# Tuning a nanobody against a Neisseria ArsR-family protein

How does a binder grip a mostly helical surface where greasy leucine, valine and alanine side chains lie beside charged glutamates? It must cover the nonpolar patches without burying a charge that has no partner. The target here is a bacterial regulatory protein of the ArsR family from Neisseria, and the binder is a nanobody.

Target sequence: MNAVTLEMKRTAVLLKLMGNPERLAIMVLLKESERSIGELAGLLALQPTVVSKHLTRLRAEGVVDYTRYYRVLQYRLVSQQAAAVLDTLLSLGAKPKNPAGHSVQE

Starting nanobody: QVQLQESGGGLVQAGGSLRLSCAASGRTSSLYDMGWFRKAPGKEREFVAAIILILNTIYYADSVKGRFAFSRDNAKNTVYLQMNSLKPEDTAVYYCVASRLVLLKPPTEERYDYWGQGTQVTVSS

Structure prediction before any mutation:
């Protein structure tokens, strides 16, 4: 039997969610400010249905949530763990990576 | 609304190095992608490298991987392209480009809203 703990499983799920470029971009955009599905779809040049599916997956794991403002759902990043990982990755990603990578030393 | 100014082009011998700079001015807070295209005589414009600004994620064309290094200076709204091991086939006009979109798909020229005037890079044998 695998001795993986429930906490390790939750952490692994978070990392898998972040391992998709579209979801990663959504999480960073929501860390920047609250946004609607339409705003996210516009910024990412994605279909609103694709964005909605990502948000459903992220919400199911407690990474994002929304507040209703009149006729619009405004999503926000609510997982402090996800925000901390993003902060770390984005600070490392500010260094150039050579070649073909996400980080480049200069 | 956004203006892009390239600099650092010139003449260099094969095997040499050159560093291009691109400064963005105007409403730069609307930009989510910055990068470089190039145009050689008799060829179509070719993607070189870009950064998805909010992800700090850099992408390279296969033809320049391992030789070119993309970097940025957030404080100056400036991106750089360090070009090493230059070859005669790298000879082109290099254009700085920027987009109001987060470009997660393979970059095509119509996805970029803003284009610089270009800077000539000439690599001699």
């Amino acid at each position: 039997m695998n001795a993986v703990t429930l906490e390790m499983k939750r952490t692994a799920v978070l990392l898998k969610l972040m391992g998709n470029p579209e979801r990663l971009a959504i999480m960073v955009l929501l860390k920047e400010s609250e946004r609607s599905i339409g705003e996210l779809a516009g910024l990412l040049a994605l279909q609103p249905t694709v964005v909605s599916k990502h948000l459903t997956r992220l919400r199911a794991e407690g990474v994002v949530d929304y507040t209703r403002y009149y006729r619009v759902l405004q999503y926000r990043l609510v997982s402090q763990q996800a925000a901390a990982v993003l902060d770390t990755l984005l600070s490392l990603g500010a260094k150039p990576k050579n070649p073909a990578g996400h980080s480049v030393q200069e | 609304q956004v203006q892009l100014q390239e600099s650092g082009g010139g003449l260099v011998q094969a095997g040499g190095s050159l560093r291009l700079s691109c400064a963005a001015s105007g409403r730069t807070s609307s930009l989510y992608d910055m990068g470089w295209f190039r145009k050689a005589p008799g060829k179509e414009r070719e993607f070189v490298a870009a950064i998805i600004l909010i992800l700090n994620t850099i992408y390279y064309a296969d033809s320049v991987k391992g030789r070119f290094a993309f970097s940025r200076d957030n404080a100056k709204n400036t991106v750089y392209l360090q070009m090493n091991s230059l070859k005669p086939e790298d000879t082109a006009v290099y254009y700085c480009v920027a987009s109001r979109l987060v470009l997660l798909k393979p970059p095509t020229e119509e996805r970029y809203d803003y284009w610089g005037q270009g800077t000539q890079v000439t690599v001699s044998s």

All structures and binding outcomes here are computed, not measured. Residues are numbered sequentially along each chain, not by an antibody scheme. Mutated residues always belong to the nanobody, whose binding loops are CDR1, CDR2 and CDR3. Each mutant is built on the running best, initially the starting design, and compared with it.

## 1. Ile58 to Ser, Leu104 to Trp

Ile58 in CDR2 has no steady target contact, while Leu104 in CDR3 packs against target Glu22 and Ala25. Do these mutations compromise binding?

Prediction: Yes, severely. No reliable pose emerges. Tryptophan may be too bulky beside this helix, though the serine could also contribute.

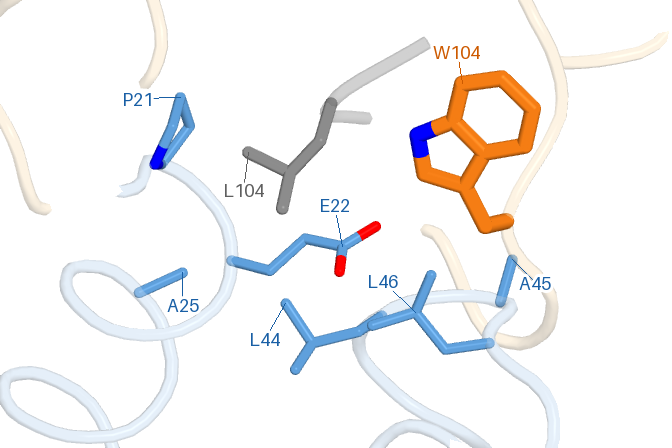
Leu104 to Trp, overlaid on the earlier pose near target Glu22 and Ala25, with the old side chain gray, the new one orange and target residues blue. Only one of the repeated predictions is pictured each time, with dashes for its possible hydrogen bonds; the text goes by what most predictions agree on, which may be fewer bonds.

## 2. Asn56 to Leu, Lys105 to Tyr

Asn56 in CDR2 hydrogen-bonds to the backbone of target Leu90 and rests on Gly93 and Ala94. Lys105 in CDR3 has no steady contact. Is this pair deleterious to binding?

Prediction: Yes, highly deleterious. The mutant cannot be placed with confidence. Leucine's side chain cannot form that hydrogen bond, which may be part of the cost.

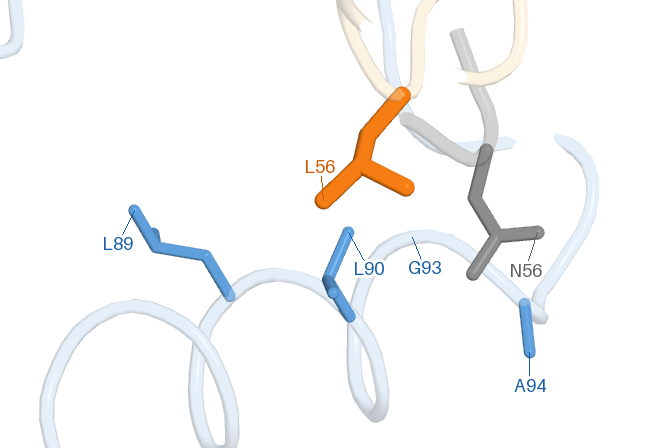
Asn56 to Leu, overlaid on the earlier pose near target Leu90, Gly93 and Ala94.

## 3. Ile54 to Tyr, Arg111 to Ala

Ile54 in CDR2 sits on target Val28 and Leu29, and Arg111 in CDR3 grazes target Ala45. How would binding shift?

Prediction: It would likely weaken greatly. The pose becomes uncertain. Tyrosine's hydroxyl may suit this nonpolar patch poorly, or the arginine may matter more than its light contact suggests.

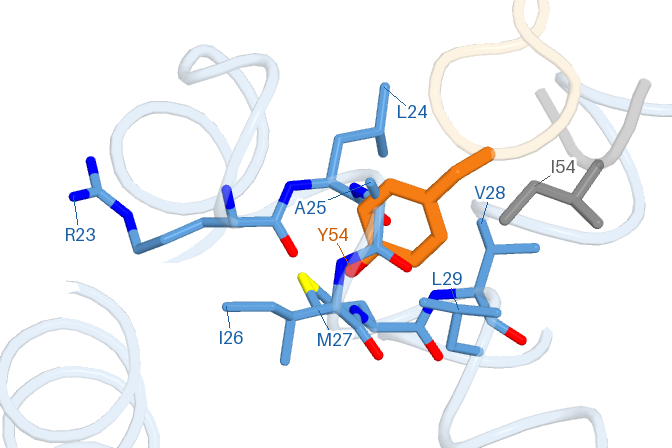
Ile54 to Tyr, overlaid on the earlier pose near target Ala25, Val28 and Leu29.

## 4. Leu55 to Trp, Val102 to Trp

Leu55 in CDR2 covers target Leu24, Ala25 and Val28. Val102 in CDR3 packs against target Leu29 and Leu44 and forms a backbone-to-backbone hydrogen bond with Leu43. How would two tryptophans change the interaction?

Prediction: They would weaken it sharply. No convincing complex forms, perhaps because large rings overfill spaces that smaller side chains already occupy.

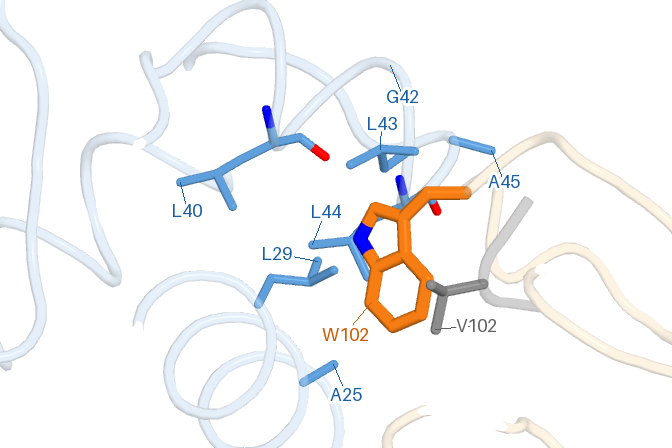
Val102 to Trp, overlaid on the earlier pose near target Leu29, Leu43 and Leu44.

## 5. Tyr32 to Asp, Leu101 to Val

Tyr32 in CDR1 lies against target Leu29 and Leu43 and hydrogen-bonds to target Glu32. Leu101 in CDR3 also touches Leu43. Is this mutant a better binder, a worse one, or equivalent?

Prediction: A far worse binder. It has no dependable pose. Aspartate gives up the ring and brings negative charge toward a glutamate, a plausible penalty.

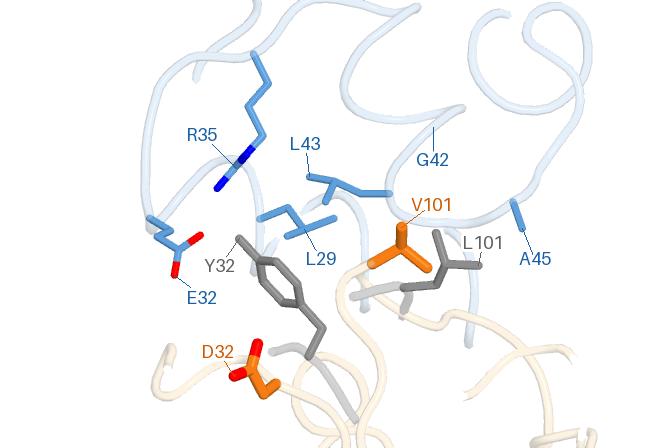
Tyr32 to Asp and Leu101 to Val, overlaid on the earlier pose near target Leu29, Glu32 and Leu43.

## 6. Tyr32 to Asn, Leu101 to Arg

The same two residues, which share target Leu43, now become a neutral amide and a cation. Will the binder engage more strongly?

Prediction: No, much less strongly. The pose is again unresolved. Position 32 carries no charge this time, so lost nonpolar packing may be the common problem.

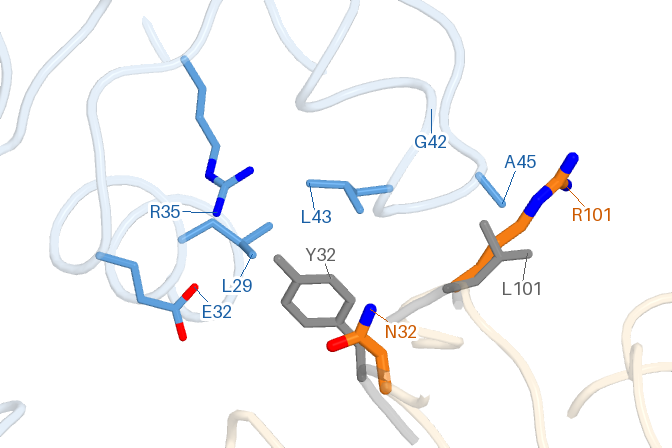
Tyr32 to Asn and Leu101 to Arg, near target Leu29, Glu32 and Leu43.

## 7. Ile54 to Asp, Ile58 to Val

Ile54 rests on target Val28 and Leu29, whereas Ile58 has no regular partner. Is binding compromised?

Prediction: Yes, heavily. No trustworthy pose appears. Burying a carboxylate against hydrocarbon is costly, making aspartate the likelier cause.

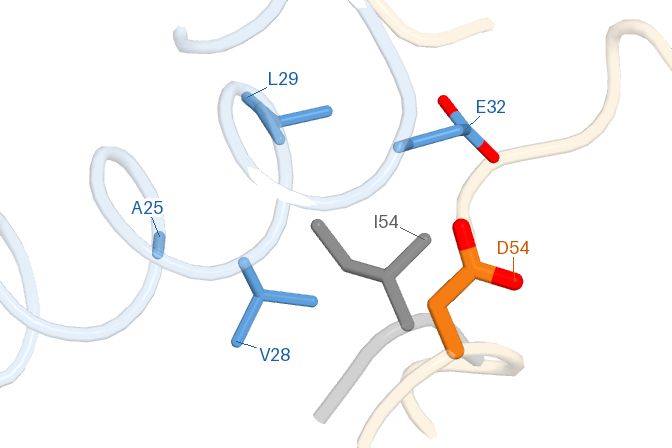
Ile54 to Asp, overlaid on the earlier pose near target Val28, Leu29 and Glu32.

## 8. Ile58 to Val, Arg100 to Pro

Ile58 makes no lasting contact, and Arg100 in CDR3 only brushes target Leu43. Are these mutations deleterious?

Prediction: Yes, strongly so. The binder finds no clear placement. Contacts do not explain this, although proline could distort the backbone leading into Leu101 and Val102.

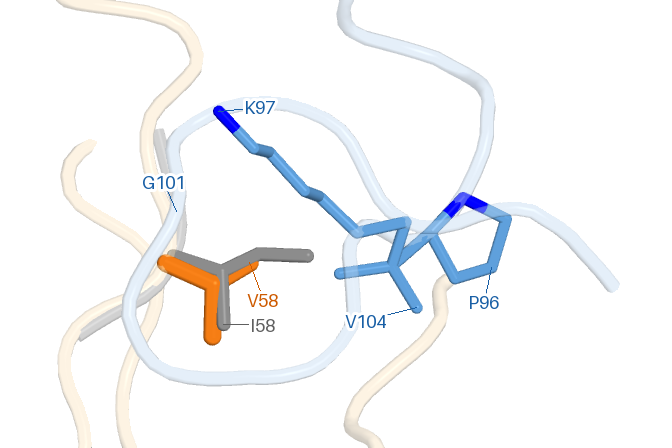
Ile58 to Val, overlaid on the earlier pose with target Pro96, Lys97, Gly101 and Val104.

## 9. Asp33 to Thr, Pro107 to Ala

Neither Asp33 in CDR1 nor Pro107 in CDR3 touches the target steadily. How would binding shift with both replaced?

Prediction: It would probably strengthen. This mutant becomes the running best, and both mutations carry forward. Neither new residue makes steady contact, but the pose shifts and Asn56 loses its hydrogen bond to target Leu90. Contacts do not account for the gain; the loops may simply settle differently.

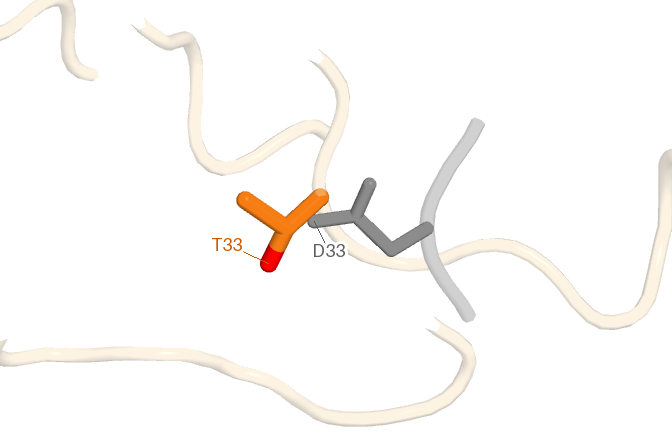
Asp33 to Thr, with no target residue close enough to draw.

## 10. Tyr32 to Trp, Leu104 to Phe

Tyr32 still touches target Leu29, Leu43 and Glu32, while Leu104 now packs only against target Glu22. How would larger side chains change the interaction?

Prediction: They would weaken it greatly. There is no credible pose. Tryptophan lacks tyrosine's hydroxyl, and either new ring could crowd the interface.

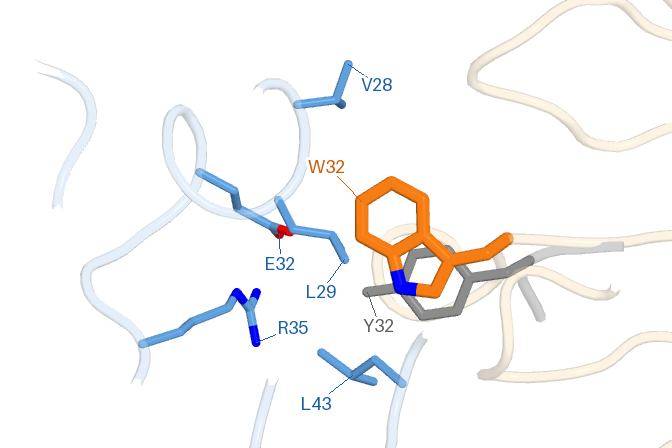
Tyr32 to Trp, near target Leu29, Glu32 and Leu43.

## 11. Leu101 to Phe, Val102 to Ala

Leu101 contacts target Leu43, and Val102 lies against target Leu29 and Leu44 while bonding to the Leu43 backbone. Better binder, worse, or equivalent?

Prediction: Far worse. The complex is poorly defined. Alanine can still form backbone hydrogen bonds but may leave a gap between the leucines. With the earlier tryptophan, this hints that size matters at 102.

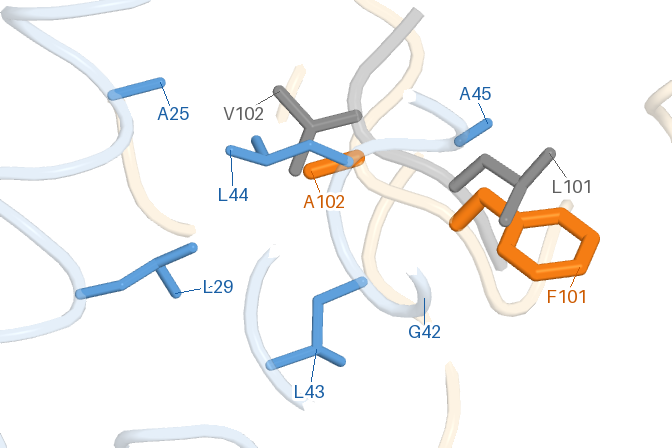
Leu101 to Phe and Val102 to Ala, near target Leu29, Leu43 and Leu44.

## 12. Ile54 to Val, Leu101 to Phe

Ile54 now reaches target Val28, Leu29 and Glu32, and Leu101 touches target Leu43. Will this pair engage the target more strongly?

Prediction: No, less strongly. In a shifted pose, Val54 keeps only Val28, while Phe101 touches target Gly42 and Leu43. The shorter valine probably covers too little. Since Phe101 allows a pose here, Ala102 looks more responsible for the previous result.

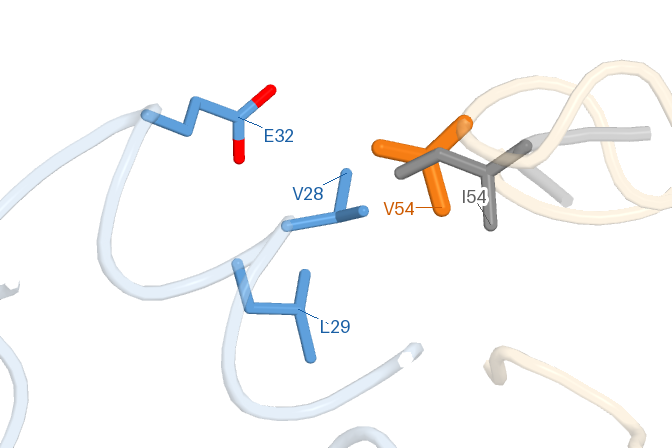
Ile54 to Val, near target Val28, Leu29 and Glu32.

## 13. Ile54 to Phe, Thr108 to Pro

Ile54 spans target Val28, Leu29 and Glu32, while Thr108 in CDR3 has no steady contact. Do these mutations compromise binding?

Prediction: No, they strengthen it. Both carry forward in the new running best. The pose shifts, and Phe54 packs against target Ala25 and Val28. Leu55 trades those same residues for target Leu89, and Tyr32 leaves target Leu43. A nonpolar ring may cover this helix well, but Pro108, despite making no steady contact, could help by stiffening its loop.

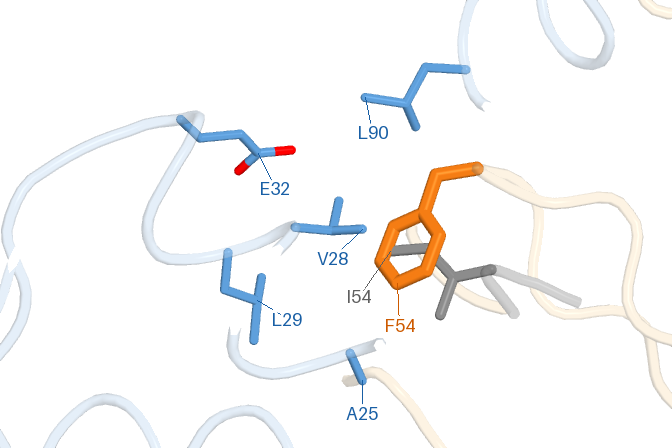
Ile54 to Phe, near target Ala25, Val28 and Leu29.

## 14. Phe54 to Leu, Ile58 to Thr

Phe54 covers target Ala25 and Val28, and Ile58 still lacks a steady partner. Is this pair deleterious?

Prediction: Yes, deleterious. The pose moves, putting Leu54 on target Val28 and Leu29, while Thr58 makes no steady contact. Tyr32 regains target Leu43 and hydrogen-bonds to Arg35, and Leu55 swaps Leu89 for Val28. The arrangement with the ring appears preferable, though threonine may share the cost.

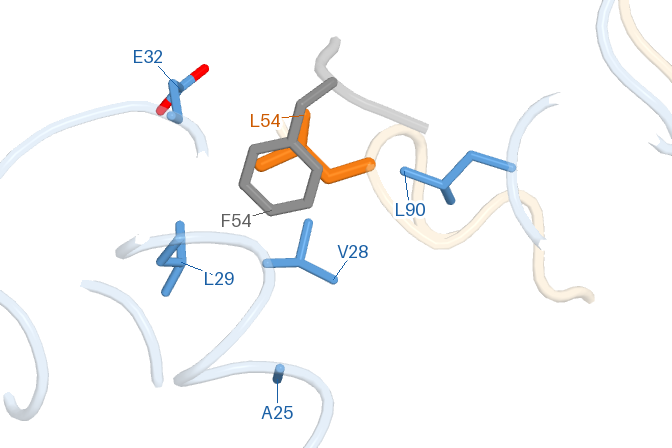
Phe54 to Leu, near target Ala25, Val28 and Leu29.

## 15. Asn56 to Leu, Leu101 to Val

Asn56 now only skims target Gly93, and Leu101 rests on target Leu43. How would binding shift?

Prediction: It would likely weaken. As the pose shifts, Leu56 packs against target Leu92 and Gly93, and Val101 moves to target Leu44 and Ala45. Leu55 loses target Leu89. The new contacts apparently fail to repay those given up.

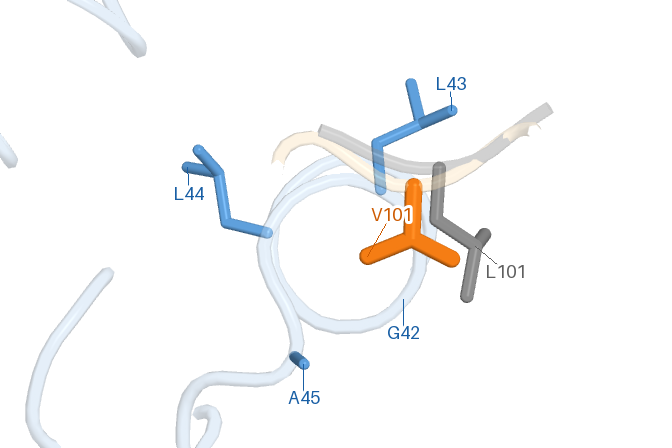
Leu101 to Val, near target Leu43, Leu44 and Ala45.

## 16. Asn56 to Phe, Leu104 to Ile

Asn56 lightly touches target Gly93, and Leu104 packs against target Glu22. How would these mutations change the interaction?

Prediction: They would weaken it greatly. Phe56 reaches target Leu92 and Gly93, and Ile104 keeps Glu22, but Leu55 again loses target Leu89. A hydrophobic residue at 56 may draw its neighbor away, although the contacts hardly explain so large a drop.

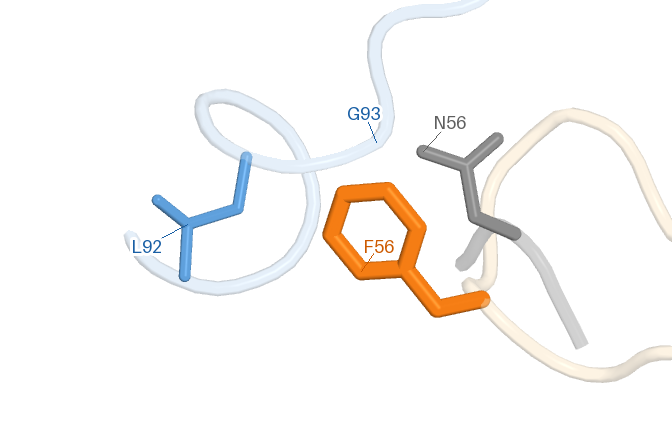
Asn56 to Phe near target Leu92 and Gly93, with the old binder overlaid on the new pose.

## 17. Phe54 to His, Leu55 to Thr

Phe54 lies on target Ala25 and Val28, and Leu55 on target Leu24 and Leu89. Is this mutant better, worse, or equivalent?

Prediction: Much worse. No well-defined pose remains. Both replacements are smaller and more polar, probably a poor match for this greasy surface.

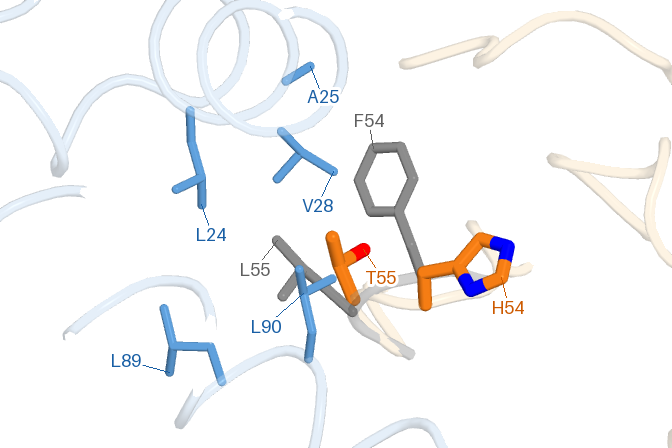
Phe54 to His and Leu55 to Thr, overlaid on the earlier pose near target Leu24, Ala25, Val28 and Leu89.

## What this target wants

The overall best is mutant 13, carrying Asp33 to Thr, Ile54 to Phe, Pro107 to Ala and Thr108 to Pro. It has a confidently modelled interface and is predicted to bind far better than the starting design.

Final nanobody: QVQLQESGGGLVQAGGSLRLSCAASGRTSSLYTMGWFRKAPGKEREFVAAIILFLNTIYYADSVKGRFAFSRDNAKNTVYLQMNSLKPEDTAVYYCVASRLVLLKPAPEERYDYWGQGTQVTVSS

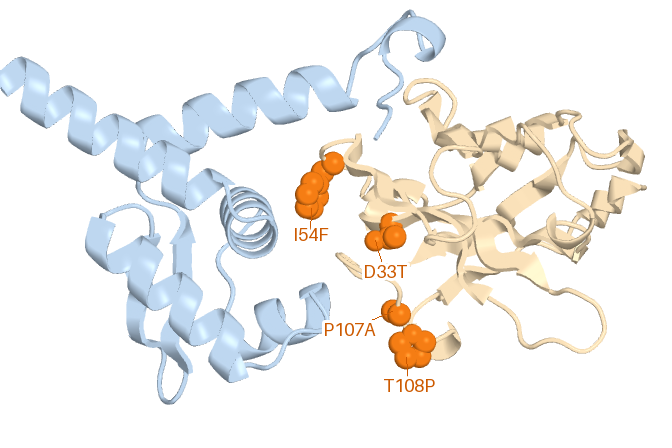
The final complex, with the target pale blue, the binder pale orange and the mutated side chains as orange spheres.

Mutations were always made in pairs, so preferences at single positions are inferences. The predictions favor a largely nonpolar interface. In CDR2, Phe54 supplies a ring for target Ala25 and Val28, and Leu55 an aliphatic side chain for target Leu24 and Leu89. In CDR1, Tyr32 combines packing on target Leu29 with a hydrogen bond to target Glu32. In CDR3, medium aliphatic side chains fare best: Leu101 on target Leu43, Leu104 on target Glu22, and Val102 on target Leu29 and Leu44, with its backbone bonded to Leu43.

The predictions also favor keeping Thr33, Ala107 and Pro108, whose effects, if any, seem indirect. They argue against polar or shortened side chains at 54 and 55, tryptophan at the contact positions tried, hydrophobic replacements for Asn56, and proline at 100.